# Minibinder mutations against a BFN domain-containing protein

The target is a BFN domain-containing protein from Bacteroidales.

Target sequence: MDRIRLKVFGLSYNSMSQTGAYALVLAEENDTFRIPIIIGIAEAQSIAIHLEHLRSQRPLTHDLIKSLADQLGATLEEVYIYRWESGIFYSELRFRHGEEVLKIDSRTSDAIALALRYNCPIYVAPGVIAKTAIPVSDLETGEFSGKTTVEPGDAKSSSDDFTEEELTRMLDEAVKNEDYENASRYRDMLKAKRGE

Starting binder: MSKSVRYRIRVYLGLNKEEYEKYPKHDDYEYFLFNEKGNLIIMRISIEYDPEDDDYYVNVNISSDNEELSDELVKLGVKFGRFYAKMVRSQ

Modelled complex:
């Protein structure tokens, strides 16, 4: 079975359908074709954070899964996208545990989020390529170009940007996370909003 | 004297009140993130209504404990704001 290696191209808006769809885009290693995969917002955000070389202060679900596997002595060695049927992609995680390879079925979005964290290869079956691939020359993707504004703030930013309830939540979370600079800022903003 | 840098980014969806009511409700998100150098980045994403333009927008408040990250925060906020806007419009 000839498996083709893919890389994560990115997260992109696919306008080829009239409804528009937001997709995780995988590309063949030489970028001769791409495979768009519809994913949920939470999975997309997890992938986007990793693609920007950021890490969450608290482990995200995929960070937690990696930590659990690592503590049990298992390492993700590859992801295999083996089937597409009626709009659904099927993927398999292949973990190394000692001399054995564990094969675990997974949603493709989760499999890719884990592959990024492990820096492991992603493969796809030829049958999936035949059903889902879009040649790069045939692909036209729309970029969201809505009006965008950017306003700077300073250390004494206006409390009118946040409600009292929002500032209270921000203060509680900042204290919980020992972010005392922001906790002090949010406390001052609360005082300003309350007229204290 | 520790200083923070902060930005507010708005990415307009091009949806008036009647049009937006047809979309599923979306959660607010708050992220406490670290870059590769260990700098703290706080990013809050919500959707808000602009009555003057009769248009909804993705609102991104982004800040850092390192004032030298000004350009990076703007780039990140715009990128995530546009990314979230695309996801809303694709629902």
């Amino acid at each position: 079975m000839d498996r083709i290696r893919l890389k994560v191209f990115g997260l992109s808006y696919n306008s080829m359908s009239q409804t528009g769809a937001y997709a995780l885009v995988l590309a063949e290693e030489n970028d001769t074709f791409r495979i768009p995969i519809i994913i949920g917002i939470a999975e997309a955000q997890s992938i986007a954070i990793h693609l920007e070389h950021l890490r969450s202060q608290r482990p995200l679900t995929h960070d937690l899964i990696k930590s659990l596997a690592d503590q049990l002595g298992a390492t993700l060695e590859e992801v295999y996208i083996y089937r597409w049927e009626s709009g659904i992609f099927y993927s398999e995680l292949r973990f190394r545990h000692g001399e054995e390879v564990l094969k675990i079925d997974s949603r493709t979005s989760d499999a890719i989020a884990l592959a990024l964290r492990y820096n492991c290869p992603i493969y796809v079956a030829p049958g999936v390529i035949a059903k889902t691939a879009i040649p790069v020359s045939d692909l036209e993707t729309g970029e969201f170009s809505g009006k965008t504004t950017v306003e700077p703030g300073d250390a004494k930013s206006s409390s009118d940007d946040f409600t009292e309830e929002e500032l209270t939540r921000m203060l509680d979370e900042a204290v919980k996370n020992e972010d005392y600079e922001n906790a002090s800022r949010y406390r001052d903003m609360l005082k300003a909003k309350r007229g204290e | 004297m520790s200083k923070s840098v902060r930005y507010r980014i708005r990415v307009y969806l091009g949806l008036n009140k009647e049009e937006y009511e047809k979309y599923p409700k979306h959660d607010d998100y708050e992220y406490f993130l670290f870059n590769e150098k260990g700098n703290l980045i706080i990013m809050r994403i919500s959707i808000e209504y602009d009555p003057e333009d009769d248009d909804y927008y993705v609102n991104v408040n982004i800040s850092s404990d390192n004032e030298e990250l000004s350009d990076e925060l703007v780039k990140l906020g715009v990128k995530f704001g546009r990314f979230y806007a695309k996801m809303v419009r694709s629902q």

All structures and binding effects described here are computed predictions rather than measurements.

## Trial 1: valine 11 to threonine

How does a hydroxyl group fare in the binder's first strand?

Result: The variant ranks about level with the starting design, which stays. Val11 packs against the target's Phe144 and Thr148. The similarly shaped threonine keeps only Phe144, apparently at little cost.

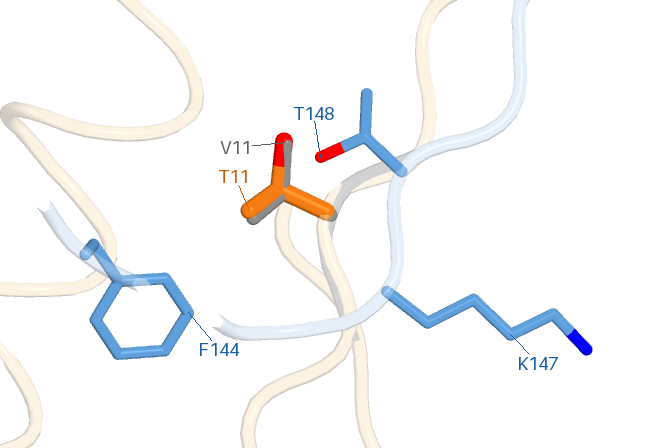
Valine 11 to threonine beside the target's Phe144, Lys147 and Thr148, with the old side chain gray, the new orange and target residues blue. These views use one predicted model apiece and draw its polar contacts as dashes; only those that persist from model to model count as bonds in the text.

## Trial 2: arginine 89 to histidine

What does a ring do late in the binder's second helix?

Result: Predicted binding is essentially unchanged, and arginine stays. Both residues rest against the target's Phe144, suggesting that packing matters more here than charge.

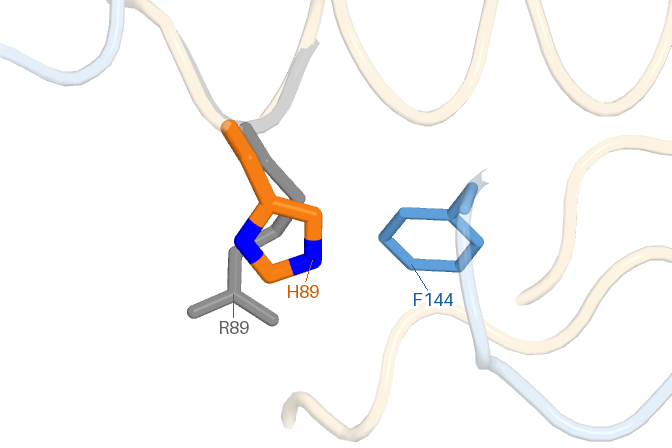
Arginine 89 to histidine, with the target's Phe144.

## Trial 3: leucine 13 to isoleucine

What follows from moving a side-chain branch in a binder loop?

Result: The predicted loss is large, and the mutation is dropped. Leu13 only grazes the target's Phe144, yet the variant yields no reliable complex. Contacts do not explain this; branching nearer the backbone may strain the loop.

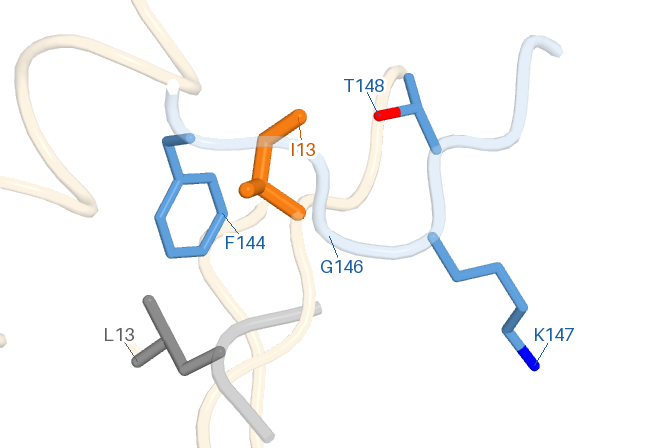
Leucine 13 to isoleucine near the target's Phe144, Gly146, Lys147 and Thr148.

## Trial 4: tyrosine 12 to isoleucine, phenylalanine 32 to tyrosine, phenylalanine 80 to tyrosine

How does the binder respond to changes in its first two strands and second helix?

Result: It ranks far lower, so none is kept. Originally, Tyr12 and Phe32 form backbone hydrogen bonds with the target's Lys147 and Gln57, respectively, while Phe80 packs against its Ala48 and Ile49. A hydroxyl could be costly on that nonpolar patch, but no dependable pose emerges and no mutation can be singled out.

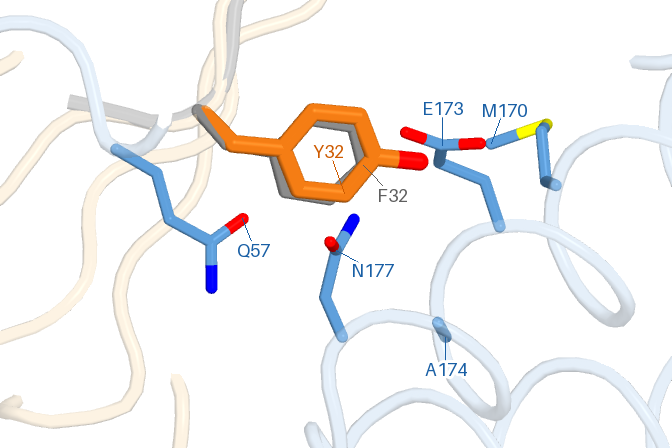
Phenylalanine 32 to tyrosine, with the target's Gln57, Met170 and Glu173.

## Trial 5: isoleucine 42 to aspartate

What does a negative charge do in the binder's third strand?

Result: The predicted effect is negative, and isoleucine stays. Neither residue touches the target consistently, so contacts offer no explanation. Aspartate favors strands less than isoleucine and may unsettle the binder's sheet.

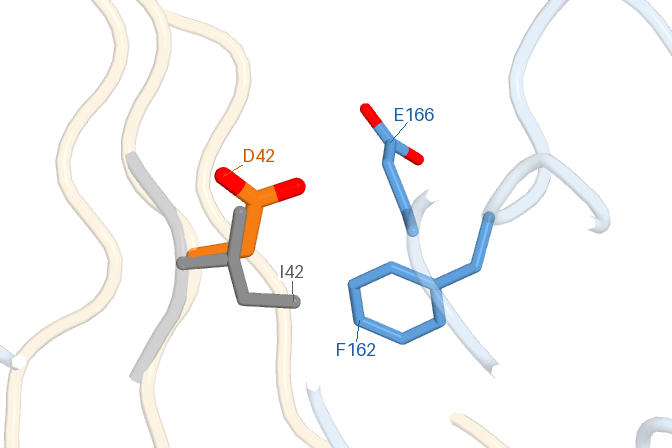
Isoleucine 42 to aspartate near the target's Phe162 and Glu166.

## Trial 6: phenylalanine 32 to methionine, arginine 89 to tyrosine

What if the binder's second strand loses a ring while its second helix gains one?

Result: The ranking hardly moves, and the starting design remains the best design so far. Met32 keeps the backbone bond and packing with the target's Gln57 and also reaches its Met170. Tyr89 lies against the target's Phe144, as arginine and histidine do.

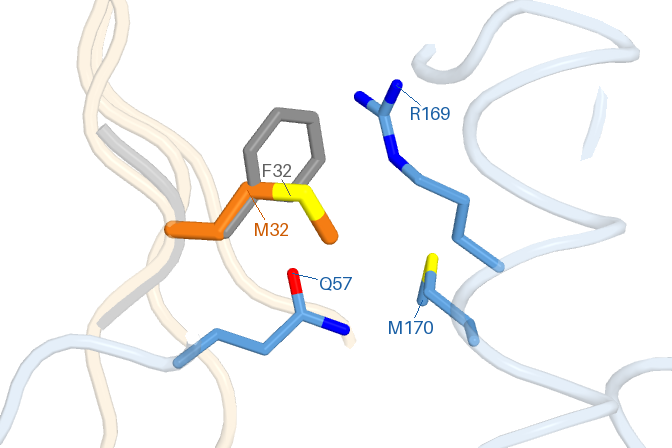
Phenylalanine 32 to methionine, with the target's Gln57, Arg169 and Met170.

## Trial 7: tyrosine 7 to phenylalanine, phenylalanine 83 to methionine

How does this pair, in the binder's first strand and second helix, compare?

Result: It is a better predicted binder and becomes the best design so far. Phe7 retains tyrosine's contact with the target's Pro152. Met83 gives up the target's Leu11, keeps Tyr22 and Ala44, and adds Gln45 and Ala48. Its flexibility may suit this surface, though the pair shares the credit.

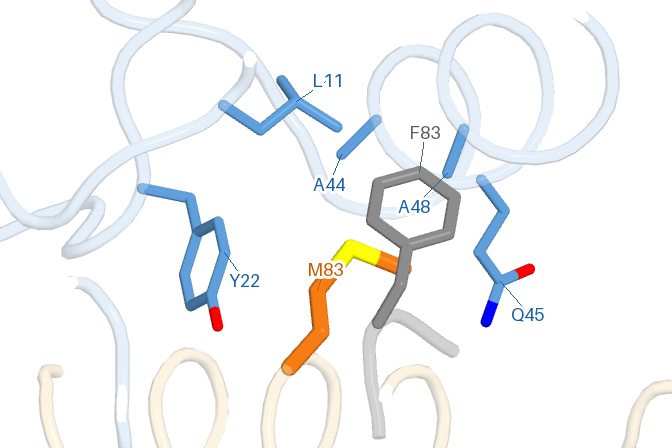
Phenylalanine 83 to methionine among the target's Leu11, Tyr22, Ala44, Gln45 and Ala48.

## Trial 8: arginine 6 to methionine, leucine 13 to phenylalanine, leucine 76 to tyrosine

What do these mutations in the binder's first strand, a loop and second helix achieve?

Result: There is no clear predicted gain or loss, and none carries forward. Met6 preserves the backbone bond to the target's Gly153, and Tyr76 covers its Glu52 and Leu54 as leucine does. Phe13 makes no lasting contact; like leucine, it is unbranched next to the backbone, which may explain its tolerance.

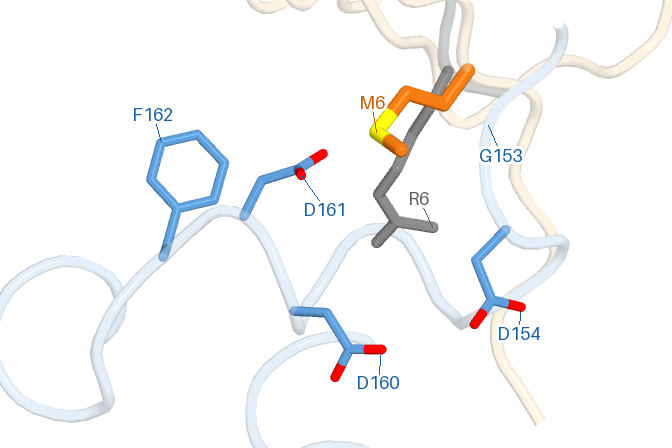
Arginine 6 to methionine, with the target's Gly153, Asp154 and Asp161.

## Trial 9: phenylalanine 34 to proline, arginine 82 to glutamate, tyrosine 84 to phenylalanine

What happens with one mutation in the binder's second strand and two in its second helix?

Result: The predicted effect is strongly negative, and all are discarded. No credible complex is modelled. Proline lacks an amide hydrogen and could disrupt Phe34's backbone pairing with the target's Arg55. Glutamate reverses the charge of Arg82, which forms a salt bridge with the target's Glu143. Either could contribute, as could removing the hydroxyl from Tyr84, which packs against the target's Ile41.

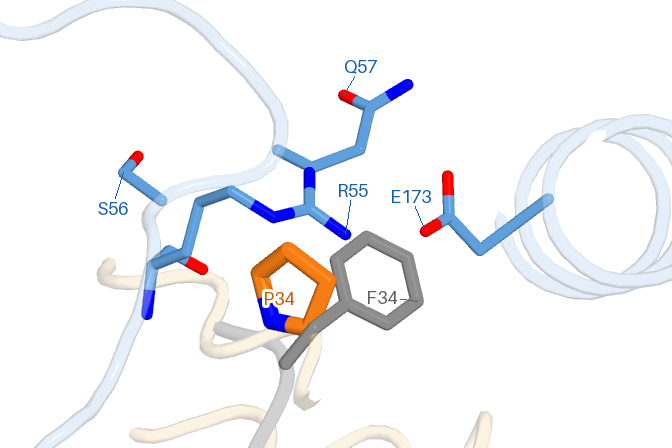
Phenylalanine 34 to proline beside the target's Arg55, Ser56 and Gln57.

## Trial 10: lysine 86 to alanine

What comes of shortening this side chain in the binder's second helix?

Result: A large predicted gain makes this the best design so far. Ala86 touches the same target residues as lysine: Tyr13, Tyr22 and Phe144. Alanine favors helices and probably fits among these rings without crowding them or burying a charge.

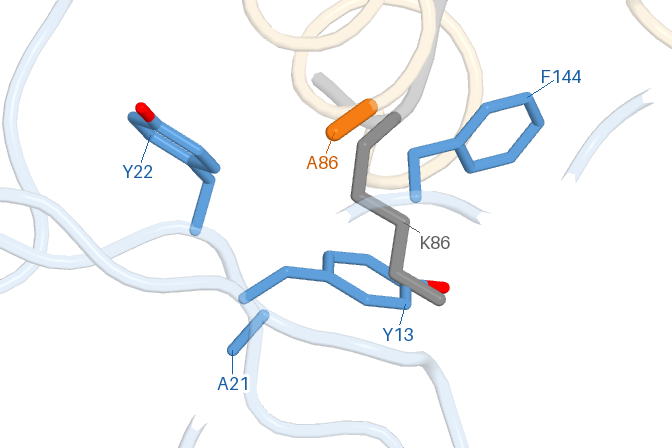
Lysine 86 to alanine among the target's Tyr13, Ala21, Tyr22 and Phe144.

## Trial 11: isoleucine 41 to methionine

How does an unbranched side chain fare in the binder's third strand?

Result: The variant is a poorer predicted binder and is set aside. Both residues merely brush the target's Leu54. However, the binder's Leu33 loses Leu54 and its Ile42 loses the target's Glu166, so Ile41 may help position the sheet.

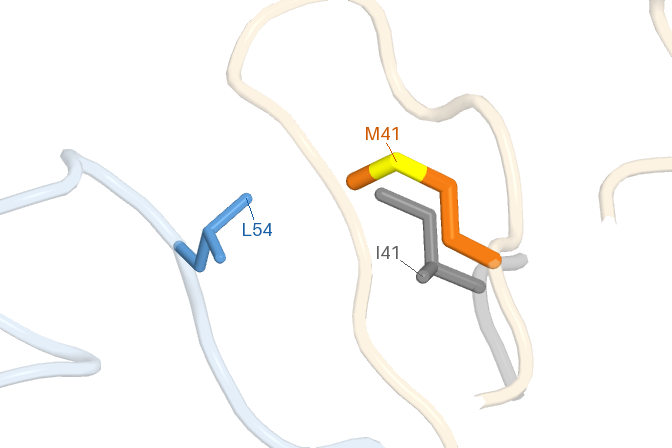
Isoleucine 41 to methionine, with the target's Leu54.

## Trial 12: phenylalanine 32 to glutamate, methionine 83 to phenylalanine

What follows from an acid in the binder's second strand and the original ring in its second helix?

Result: The pair ranks far lower and is dropped. Glu32 keeps the backbone bond to the target's Gln57 and forms a salt bridge with its Arg169, but sits close to its like-charged Glu166. Phe83 loses methionine's contact with the target's Ala48. Repulsion and poorer packing may both contribute.

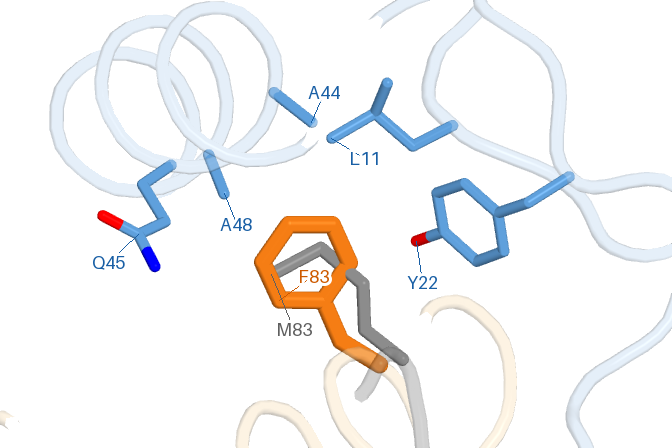
Methionine 83 to phenylalanine, with the target's Tyr22, Ala44, Gln45 and Ala48.

## Trial 13: arginine 6 to leucine, arginine 82 to glutamine

What if the binder's first strand and second helix each lose a positive charge?

Result: Predicted binding stays about the same, so both arginines remain. Leu6 loses a salt bridge to the target's Asp161 but keeps the backbone bond to its Gly153. Gln82 trades a salt bridge with the target's Glu143 for a hydrogen bond to its Thr148. Neither bridge appears essential.

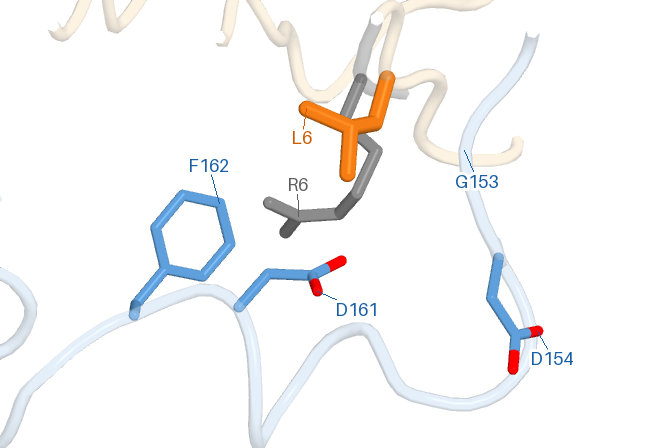
Arginine 6 to leucine near the target's Gly153, Asp154 and Asp161.

## Trial 14: phenylalanine 32 to histidine, glutamate 68 to aspartate, lysine 75 to arginine

How do these mutations in the binder's second strand, a loop and second helix combine?

Result: The predicted effect is positive, giving a new best design so far. His32 retains the backbone bond to the target's Gln57 and hydrogen-bonds to its Glu166, which phenylalanine only packs against. Arg75 forms a salt bridge with the target's Glu52, where lysine has no stable contact. Position 68 makes no regular contact either way. Complementing the target's acids may help, though no mutation is isolated.

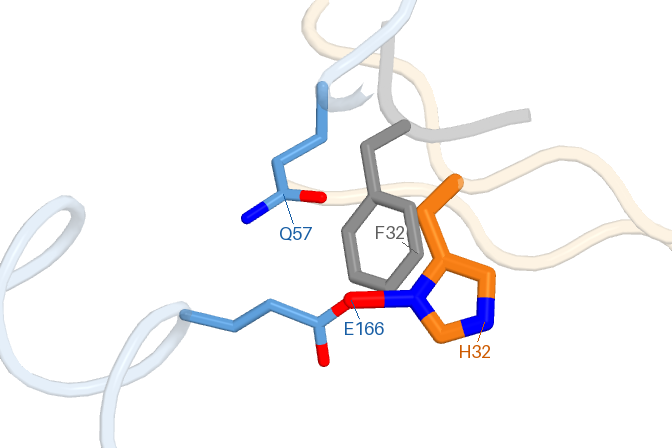
Phenylalanine 32 to histidine, with the target's Gln57 and Glu166.

## Trial 15: tyrosine 84 to leucine, methionine 87 to phenylalanine

What does shifting an aromatic ring along the binder's second helix do?

Result: The variant ranks about the same and is not adopted. Leu84 packs against the target's Ile41, as tyrosine does. Phe87 keeps the target's Gly40 and Ile41 but loses Tyr22 and Ala44, suggesting some latitude here.

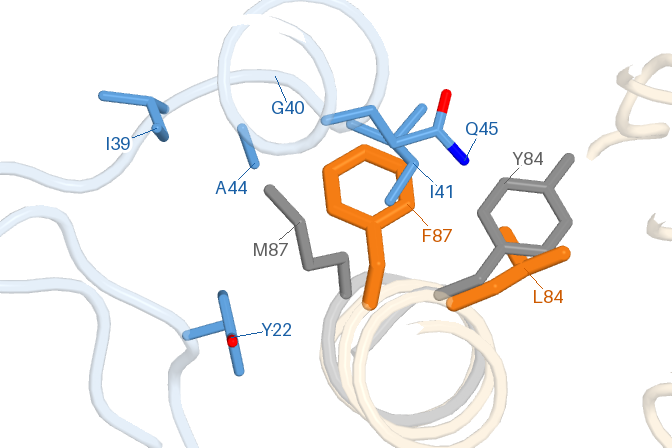
Tyrosine 84 to leucine and methionine 87 to phenylalanine, with the target's Tyr22, Gly40, Ile41 and Ala44.

## The final design

The overall best comes from trial 14, includes the mutations of trials 7 and 10, and ranks far higher than the start, with a confidently predicted interface.

Final binder: MSKSVRFRIRVYLGLNKEEYEKYPKHDDYEYHLFNEKGNLIIMRISIEYDPEDDDYYVNVNISSDNEDLSDELVRLGVKFGRMYAAMVRSQ

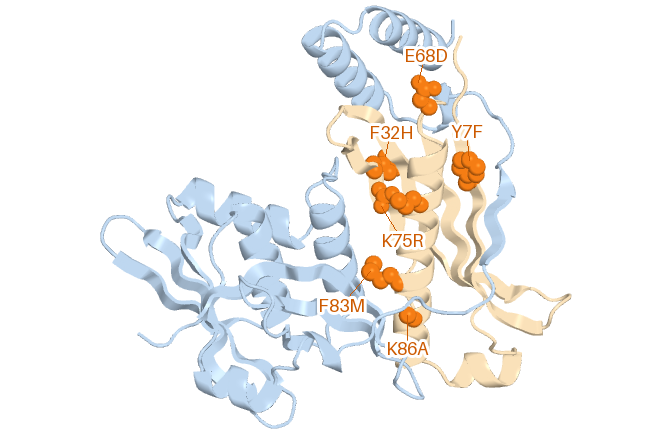
The final complex, with the target pale blue, the binder pale orange and mutated side chains as orange spheres.

## What this target wants

The predictions favor backbone pairing along two binder strands: positions 6, 8, 10 and 12 with the target's Lys147 to Gly153, and positions 32 and 34 with its Gln57 and Arg55.

Along the binder's second helix, they favor nonpolar packing: Phe80 against the target's Ala48 and Ile49, flexible Met83 against its Tyr22 and Ala44, and, most clearly, small Ala86 among its aromatic rings. The binder's His32 and Arg75, introduced together, appear to suit the target's Glu166 and Glu52. Binder positions 6, 11 and 89 seem tolerant.

In the binder, the predictions disfavor lysine at 86, isoleucine at 13, methionine at 41 and aspartate at 42, although the last three lie where contact is minimal. Glutamate at 32, proline at 34, tyrosine at 80 and glutamate at 82 are suspect, but appear only alongside other mutations.